A lysine near the end of the chain, between a nonpolar strand surface and a terminal proline, marked the binding site on the ragulator complex protein LAMTOR5 homolog from Homosclerophorida. The binder was an antibody Fv.

Target sequence: MEKELERQLDETMSQSGVVGLVCADSKGLCLGARGNGTAYAAAHITTLANKGRELAPYGSDPVIILESPGCNVLIKQQGGITLAVNKIP

Starting Fv: VH: QVQLLQSGAELVRPGASVTLSCKASGYTFTDYVIHWVKQTPVRGLDWIGAFSTGYGLPASNQKVKGRAILTADKSSSTAYMELRSLTSEDSAVYYCTRANRHNGFDVWGTGTTVTVSS VL: DVLMTQTPLSLPVSLGGQASISCRSSQSPDFFGGYVTLEWYLQKPGQSPKLLIYKVSNRFSGVPDRFSGSGSGTDFTLKISRVETEDLGVYYCFQDSVFSLTFGGGTKLEIK

Here is the predicted structure of the unmutated complex.
């Protein structure tokens, strides 16, 4: 189980333009982190995704994008799992 | 005036390395990411990689991973791409370009021709 | 990787005519849903590429309104009304779907 998650995290990091990621469970506990992603962001990305869901009028799974000039953070929650990807724009 | 000035043509042997430069002027260097794009007549444009000049973070295409080393020098506003272990497949025109999160690649360099010949 | 297929490869057109170029991605870029950076570039002979359209349908500054982009999902189109000689060259689409950055193979716009 954990080996398949680790493989998927590594595969995601091999994609173009991805420089970091953090994956969290429904309780905000870190399931994995790579690159410039940090494990202690896991609770924060989960909180952001939960608040984003509360704001979406009819949506089930909003995407949160934090834009900055040199790196974007894309956050989505699906099936109780929250993923944040750090992406070069 | 915003410009990306690229280094001159390179003639190199197989197995060697080459370093291409891209000097930015007319804007704040750390506000934009520098991207590198390869062009051949057969394949057209291929994205090679990018360097976030503000964060110091490289990213590259899986096809060139380990052979392409992307860096920048903030003090000279210059981005660099080193390509190692060159083959004839690396013969191409290489462009640098900048990315703005509001626009795509809005400024391009004039390109550097790399010729790998035995 | 997301493959971008452009059609046609060569598009002969009469001056003043209309051109339509298609770009199709091999899969919808979509773990992150509505995050799509789909762009169109023109490379005139002997020149570097130039940005025409970003975010599917937004014209870059200085691009004439006879250029229009549209599309959604996996299918995207660049239309050029009233083609002029300055429009001739090779057109490329480009996508960034977060996990993949790829150009289409190009479409050469030329005089009939």
């Amino acid at each position: 189980m954990e080996k398949e998650l680790e493989r998927q995290l590594d595969e995601t990091m091999s994609q173009s333009g991805v420089v970091g990621l953090v994956c969290a469970d429904s309780k905000g506990l870190c399931l994995g982190a790579r690159g410039n992603g940090t494990a202690y962001a896991a609770a924060h990305i989960t909180t952001l995704a939960n608040k984003g869901r509360e704001l979406a009028p009819y949506g089930s799974d909003p995407v949160i994008i934090l834009e900055s000039p040199g790196c974007n953070v894309l956050i989505k929650q699906q099936g109780g799992i929250t993923l944040a990807v750090n992406k070069i724009p | 005036q915003v410009q990306l000035l690229q280094s001159g043509a390179e003639l190199v042997r197989p197995g060697a390395s080459v370093t291409l430069s891209c000097k930015a002027s007319g804007y704040t260097f750390t506000d934009y990411v520098i991207h590198w794009v390869k062009q051949t007549p057969v394949r057209g444009l291929d994205w090679i990689g990018a360097f976030s000049t503000g964060y110091g973070l490289p990213a590259s295409n899986q096809k060139v991973k380990g052979r392409a080393i992307l860096t920048a020098d903030k003090s000279s506003s210059t981005a660099y791409m080193e390509l190692r272990s060159l083959t004839s497949e690396d013969s191409a025109v290489y462009y640098c370009t900048r990315a703005n999160r509001h626009n795509g690649f809005d400024v391009w360099g004039t390109g550097t021709t790399v010729t790998v010949s035995s | 990787d997301v493959l971008m297929t452009q059609t046609p490869l060569s598009l002969p057109v009469s001056l003043g005519g209309q051109a339509s170029i298609s770009c199709r991605s091999s899969q919808s870029p979509d773990f992150f849903g509505g995050y799509v950076t789909l762009e169109w570039y023109l490379q005139k002979p002997g020149q570097s590429p130039k940005l025409l359209i970003y975010k599917v349908s937004n014209r870059f500054s200085g691009v004439p309104d006879r250029f229009s982009g549209s599309g959604s999902g996996t299918d995207f189109t660049l239309k050029i009304s009233r083609v002029e000689t300055e429009d001739l060259g090779v057109y490329y689409c480009f996508q960034d779907s977060v996990f993949s950055l790829t150009f289409g193979g190009g479409t050469k716009l030329e005089i009939k």

All structures and effects on binding were computed, and none was measured. Binder residues are marked HC (heavy chain) or LC (light chain), with each chain numbered sequentially; unmarked residues belong to the target. Each mutant was compared with the template, the best design up to that point.

At the start, LC D96 in CDR-L3 formed a salt bridge with K87. In CDR-L1, LC F32 lay against V63, L74, I75, K76, L83 and V85, while HC V33, H35 and S52 gathered around G70, I88 and P89.

The CDR-L3 change LC V98S was predicted to be tolerated. The valine's backbone had hydrogen-bonded to K87, whereas serine kept no stable contact. A new backbone bond between LC F99 and G17 may have compensated.

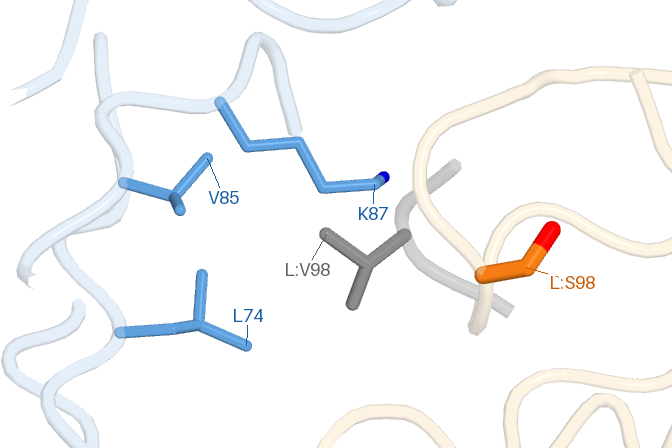
LC V98S near L74, V85 and K87, with the old side chain gray, the new one orange and target residues blue. Here and below, any dashes link polar atoms that lie close in one sampled model; the text counts only contacts that most of the models share.

Combining HC S52V, L57S and A59D in CDR-H2 with LC G33F was expected to hurt greatly. The complex could not be modelled reliably, so only the old contacts offered clues. Valine lacked the hydroxyl suited to bonding with the G70 backbone, and polar side chains replaced those that had rested on V19 and G17.

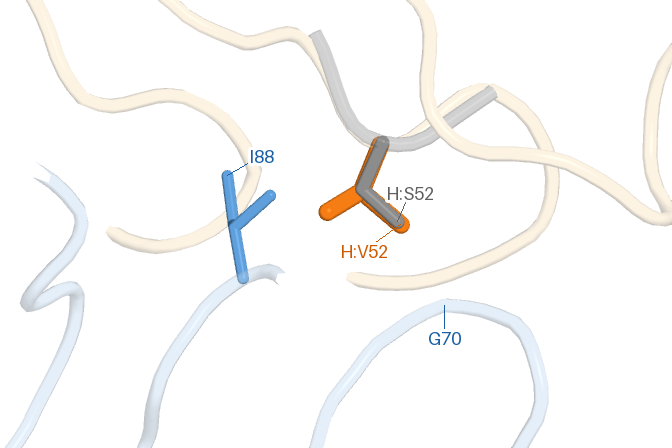
HC S52V near G70 and I88, with the mutant overlaid on the template's pose.

LC F31I, D96Y, F99L and L101V together were predicted to be tolerated. LC Y96 gave up the salt bridge but lay against K87, I88 and P89 and hydrogen-bonded to the I88 backbone. LC I31 kept a backbone bond to K76, LC V101 still met S16, and LC L99 lost most of the phenylalanine's contacts. Gains and losses apparently balanced.

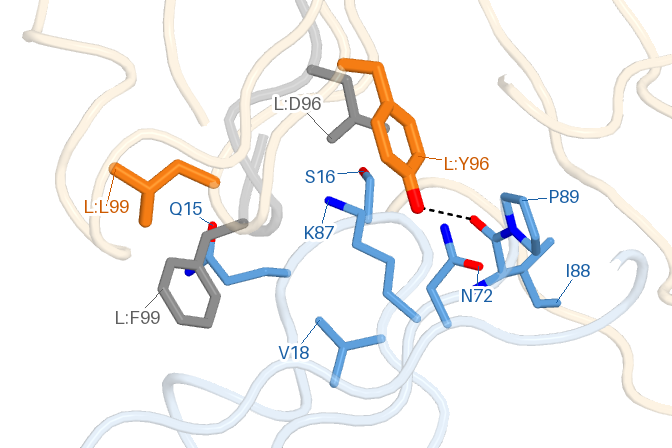
LC D96Y and F99L with Q15, S16, V18, K87, I88 and P89.

The pair LC G33D and L101H was expected neither to help nor to hurt. The aspartate formed a salt bridge with K76, and the histidine replaced packing on S16 with hydrogen bonds to S16 and K87. Polar groups must shed water to pair, which may explain the lack of gain.

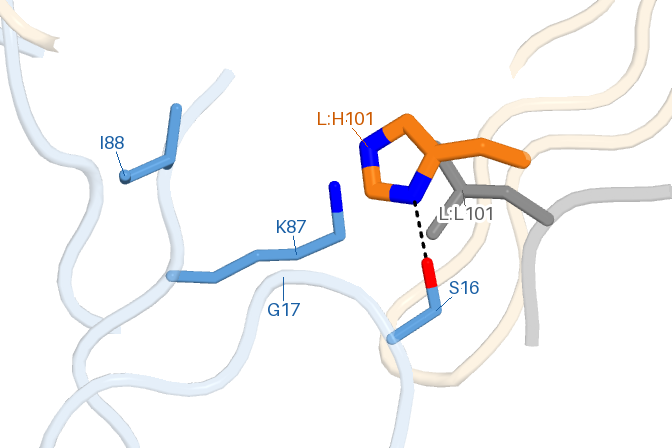
LC L101H beside S16, G17, K87 and I88.

HC Y55W with LC F32Q was predicted to be damaging, and its binding mode was uncertain. HC Y55 had bonded to S68 and lain on G70 and C71, where tryptophan might have been too bulky. Glutamine was also a poor chemical match for the largely nonpolar patch under LC F32. Either could have been responsible.

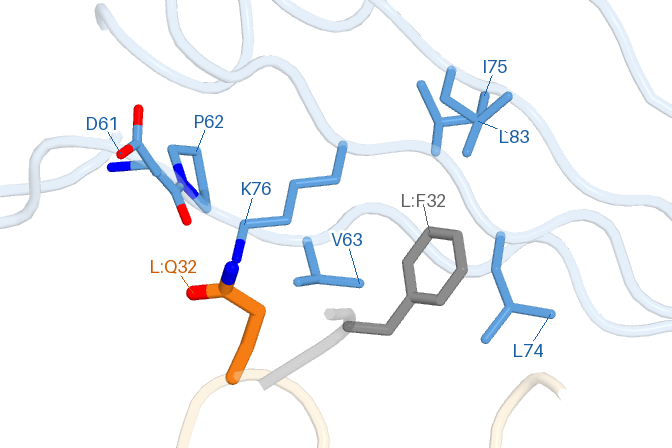
LC F32Q, overlaid on the template's pose, near V63, L74, I75 and K76.

HC A99H with LC F31Y was predicted to be advantageous, and this mutant became the template. In CDR-H3, histidine packed on P89, which alanine had scarcely reached. The tyrosine kept the backbone bond to K76 but lost packing on K76 and L83. Better coverage of the proline was a plausible cause, although neither change was tested alone.

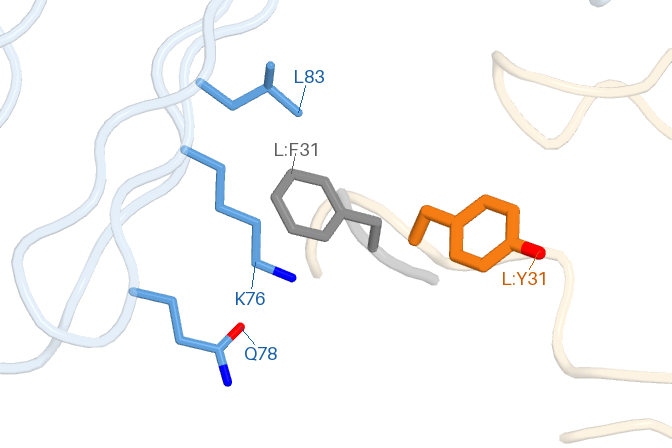
LC F31Y near K76, Q78 and L83.

LC Y31E was expected to make little difference. Glutamate only grazed K76, losing the backbone bond without forming a salt bridge, while HC A50 gained contact with I88 and HC L57 with N36. The aromatic ring seemed dispensable in this template.

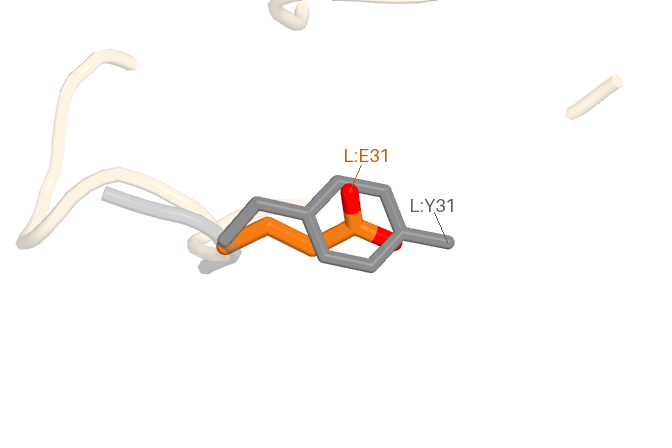
LC Y31E, with no target residue close enough to be drawn.

The CDR-L3 change LC L101R was expected to help, and it was carried forward. Leucine had by now only brushed S16 and K87, whereas arginine hydrogen-bonded to the I88 backbone. LC Y31 also gained packing on I65 and a bond to N72, and HC Q62 met S14. These gains presumably outweighed the cost of placing a positive charge near K87.

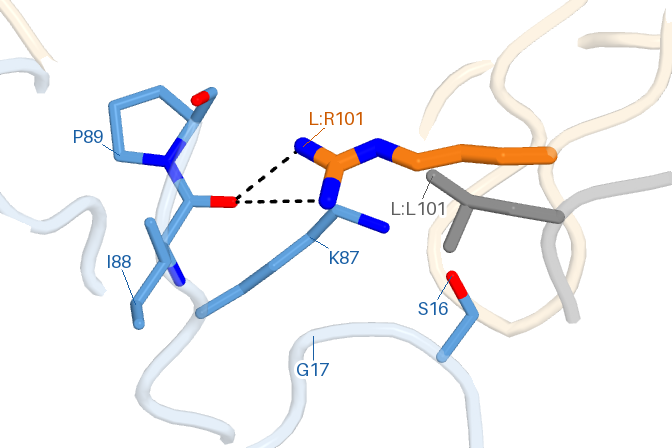
LC L101R among S16, G17, K87, I88 and P89.

For LC Y31R with D96S, the prediction was severe damage. The tyrosine's contacts with I65, N72, L74 and K87 vanished, as did the salt bridge to K87. Both positions had accepted changes earlier, but this pair added a positive charge and removed a negative one, with LC R101 already close to the lysine. Repulsion may have compounded the lost contacts.

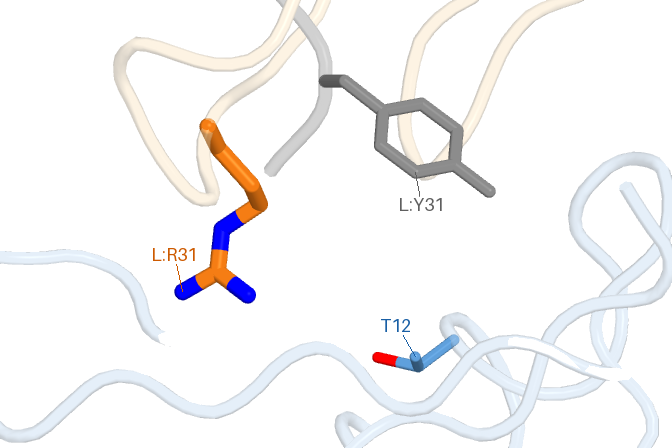
LC Y31R and T12, with the template overlaid on the mutant's pose.

HC S52P and Y55H with LC F99L and S100R were expected to hurt badly. Proline lost the serine's bond to the G70 backbone and its packing on I88, and histidine retained little of the tyrosine's contact with G70 and C71. LC L99 lost V18, while LC R100 made only glancing contacts. Since LC F99L had appeared in a tolerated mutant, suspicion fell more on CDR-H2 or the added charge.

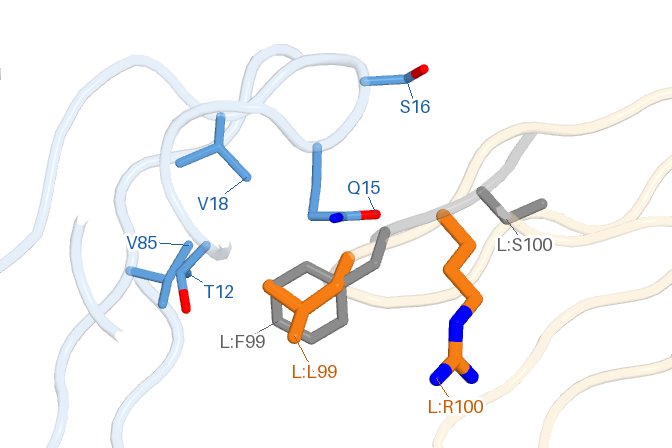
LC F99L and S100R near T12, Q15, S16, V18 and V85.

The mutant carrying HC P58I and LC G33A was predicted to be damaging. Both positions stayed at the fringe, near V19 and I88 and near V63 respectively, so their own contacts did not explain the result. Replacing proline and glycine may have reshaped the loops, as HC Y55 lost C71 and LC Y31 lost I65.

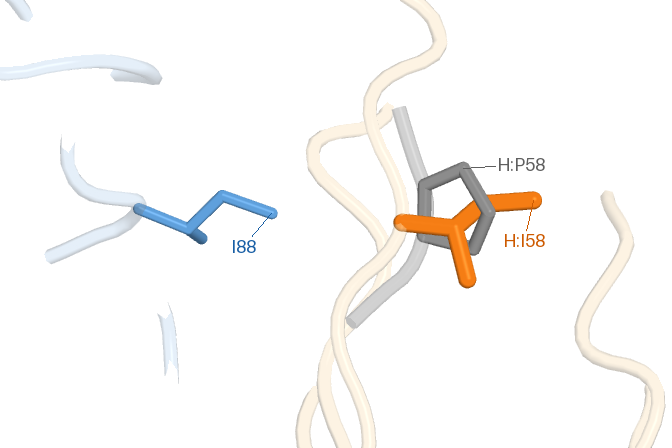
HC P58I near I88.

HC N103Y with LC Y31I, V98F and R101L was predicted to be highly damaging. HC position 103 made no stable contact with either side chain. LC F98 added packing on V85, but LC I31 disengaged, LC L101 lost the bond to I88, and LC F32 lost I75, K76 and V85. Undoing the helpful arginine probably contributed, and the larger LC F98 may have crowded LC F32.

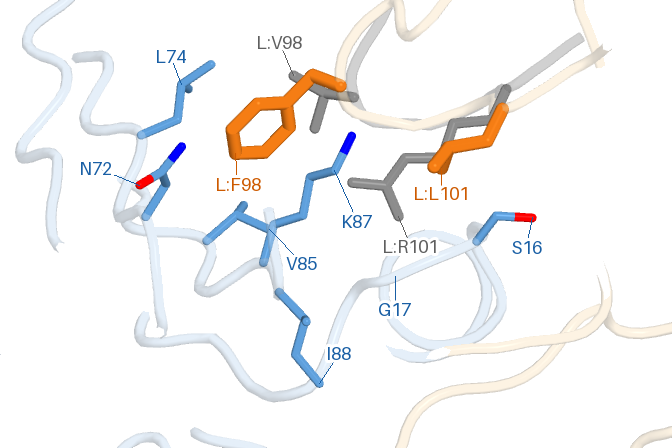
LC V98F and R101L near S16, L74, V85, K87 and I88.

HC H35Y with LC F32L, D96L and R101V was expected to hurt severely, and no dependable model of the complex emerged. The changes replaced the partners of the P89 backbone, the I88 backbone and the K87 charge, and shrank the side chain on the nonpolar patch. Their separate costs could not be resolved.

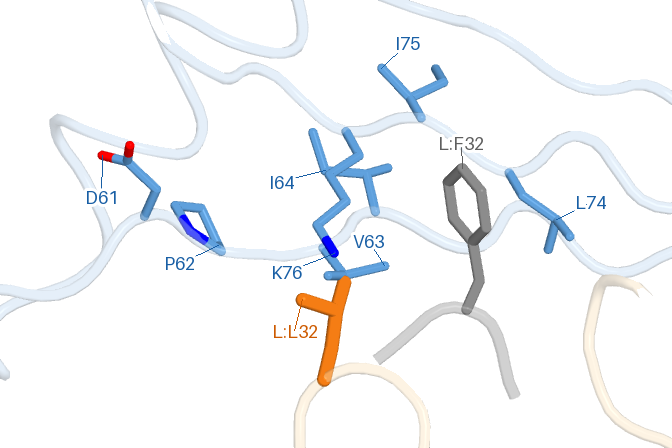
LC F32L, overlaid on the template's pose, near V63, L74, I75 and K76.

LC Y35W with V98G was predicted to be very damaging. Tryptophan packed on I65 and E67 but lost the tyrosine's hydrogen bond to E67. Glycine gave up packing on L74 and K87 and the backbone bond to K87. Serine had been tolerated here, so glycine's flexibility, the valine's greater packing in this template, or the tryptophan might account for the difference.

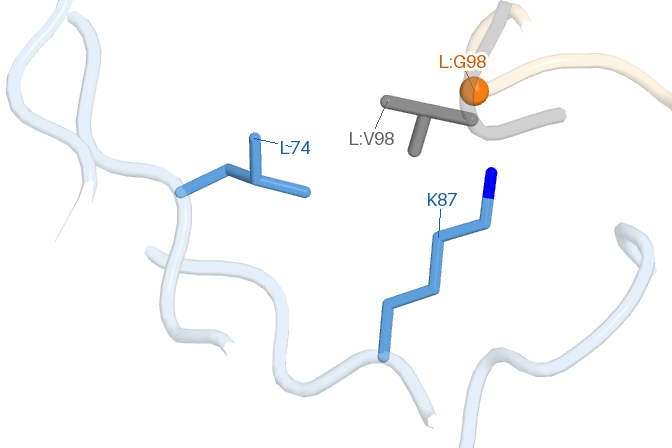
LC V98G near L74 and K87.

HC D31S, Y55F and R101N with LC F99S were predicted to be advantageous, giving a new template. In CDR-H3, HC R101 had only skimmed E67, S68 and P69; the shorter asparagine packed on E67 and P89 and hydrogen-bonded to N72 and the S68 backbone. HC F55 preserved packing on G70 and C71, and HC S31 remained peripheral. LC S99 surrendered the phenylalanine's packing, while the LC V98 backbone switched from K87 to S16. The asparagine offered the likeliest explanation, though it was not tested alone.

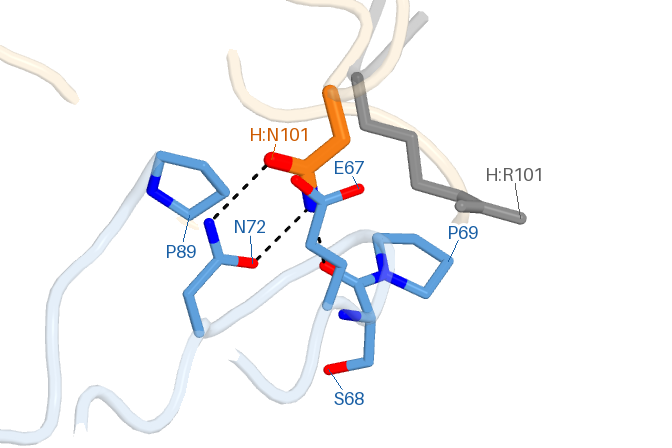
HC R101N with E67, S68, P69, N72 and P89.

This mutant was the best overall, with a confidently modelled interface and predicted binding far better than at the start. It carried HC D31S, Y55F, A99H and R101N and LC F31Y, F99S and L101R.

Final Fv: VH: QVQLLQSGAELVRPGASVTLSCKASGYTFTSYVIHWVKQTPVRGLDWIGAFSTGFGLPASNQKVKGRAILTADKSSSTAYMELRSLTSEDSAVYYCTRHNNHNGFDVWGTGTTVTVSS VL: DVLMTQTPLSLPVSLGGQASISCRSSQSPDYFGGYVTLEWYLQKPGQSPKLLIYKVSNRFSGVPDRFSGSGSGTDFTLKISRVETEDLGVYYCFQDSVSSRTFGGGTKLEIK

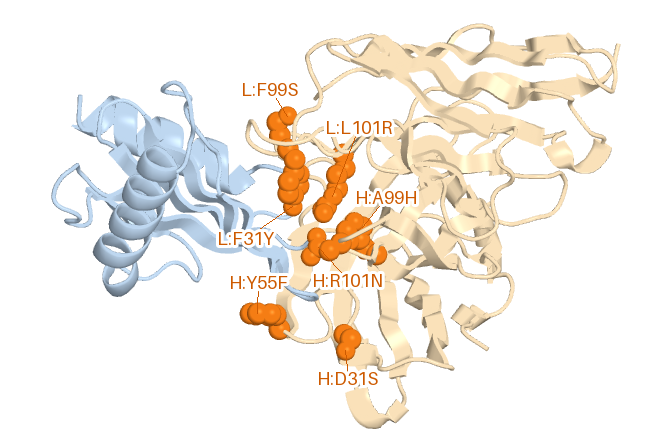
The final complex, with the target pale blue, the binder pale orange and side chains differing from the start as orange spheres.

The predictions favored hydrogen-bond donors around the target's end: arginine at LC 101 for the I88 backbone, the only change that helped in isolation, and histidines at HC 35 and 99 for P89. K87 was paired with aspartate at LC 96, though tyrosine was tolerated in one combination. Along E67 to N72, the favored set was serine at HC 52, phenylalanine or tyrosine at HC 55, asparagine at HC 101 and tyrosines at LC 31 and 35. The nonpolar surface around L74 and V85 suited phenylalanine at LC 32 and valine at LC 98, whereas LC 99 needed no large side chain.

On evidence from combined changes, the predictions argued against replacing HC S52 or LC F32, putting glycine at LC 98 or tryptophan at LC 35, and adding positive charge near K87 without a hydrogen-bond partner to offset it.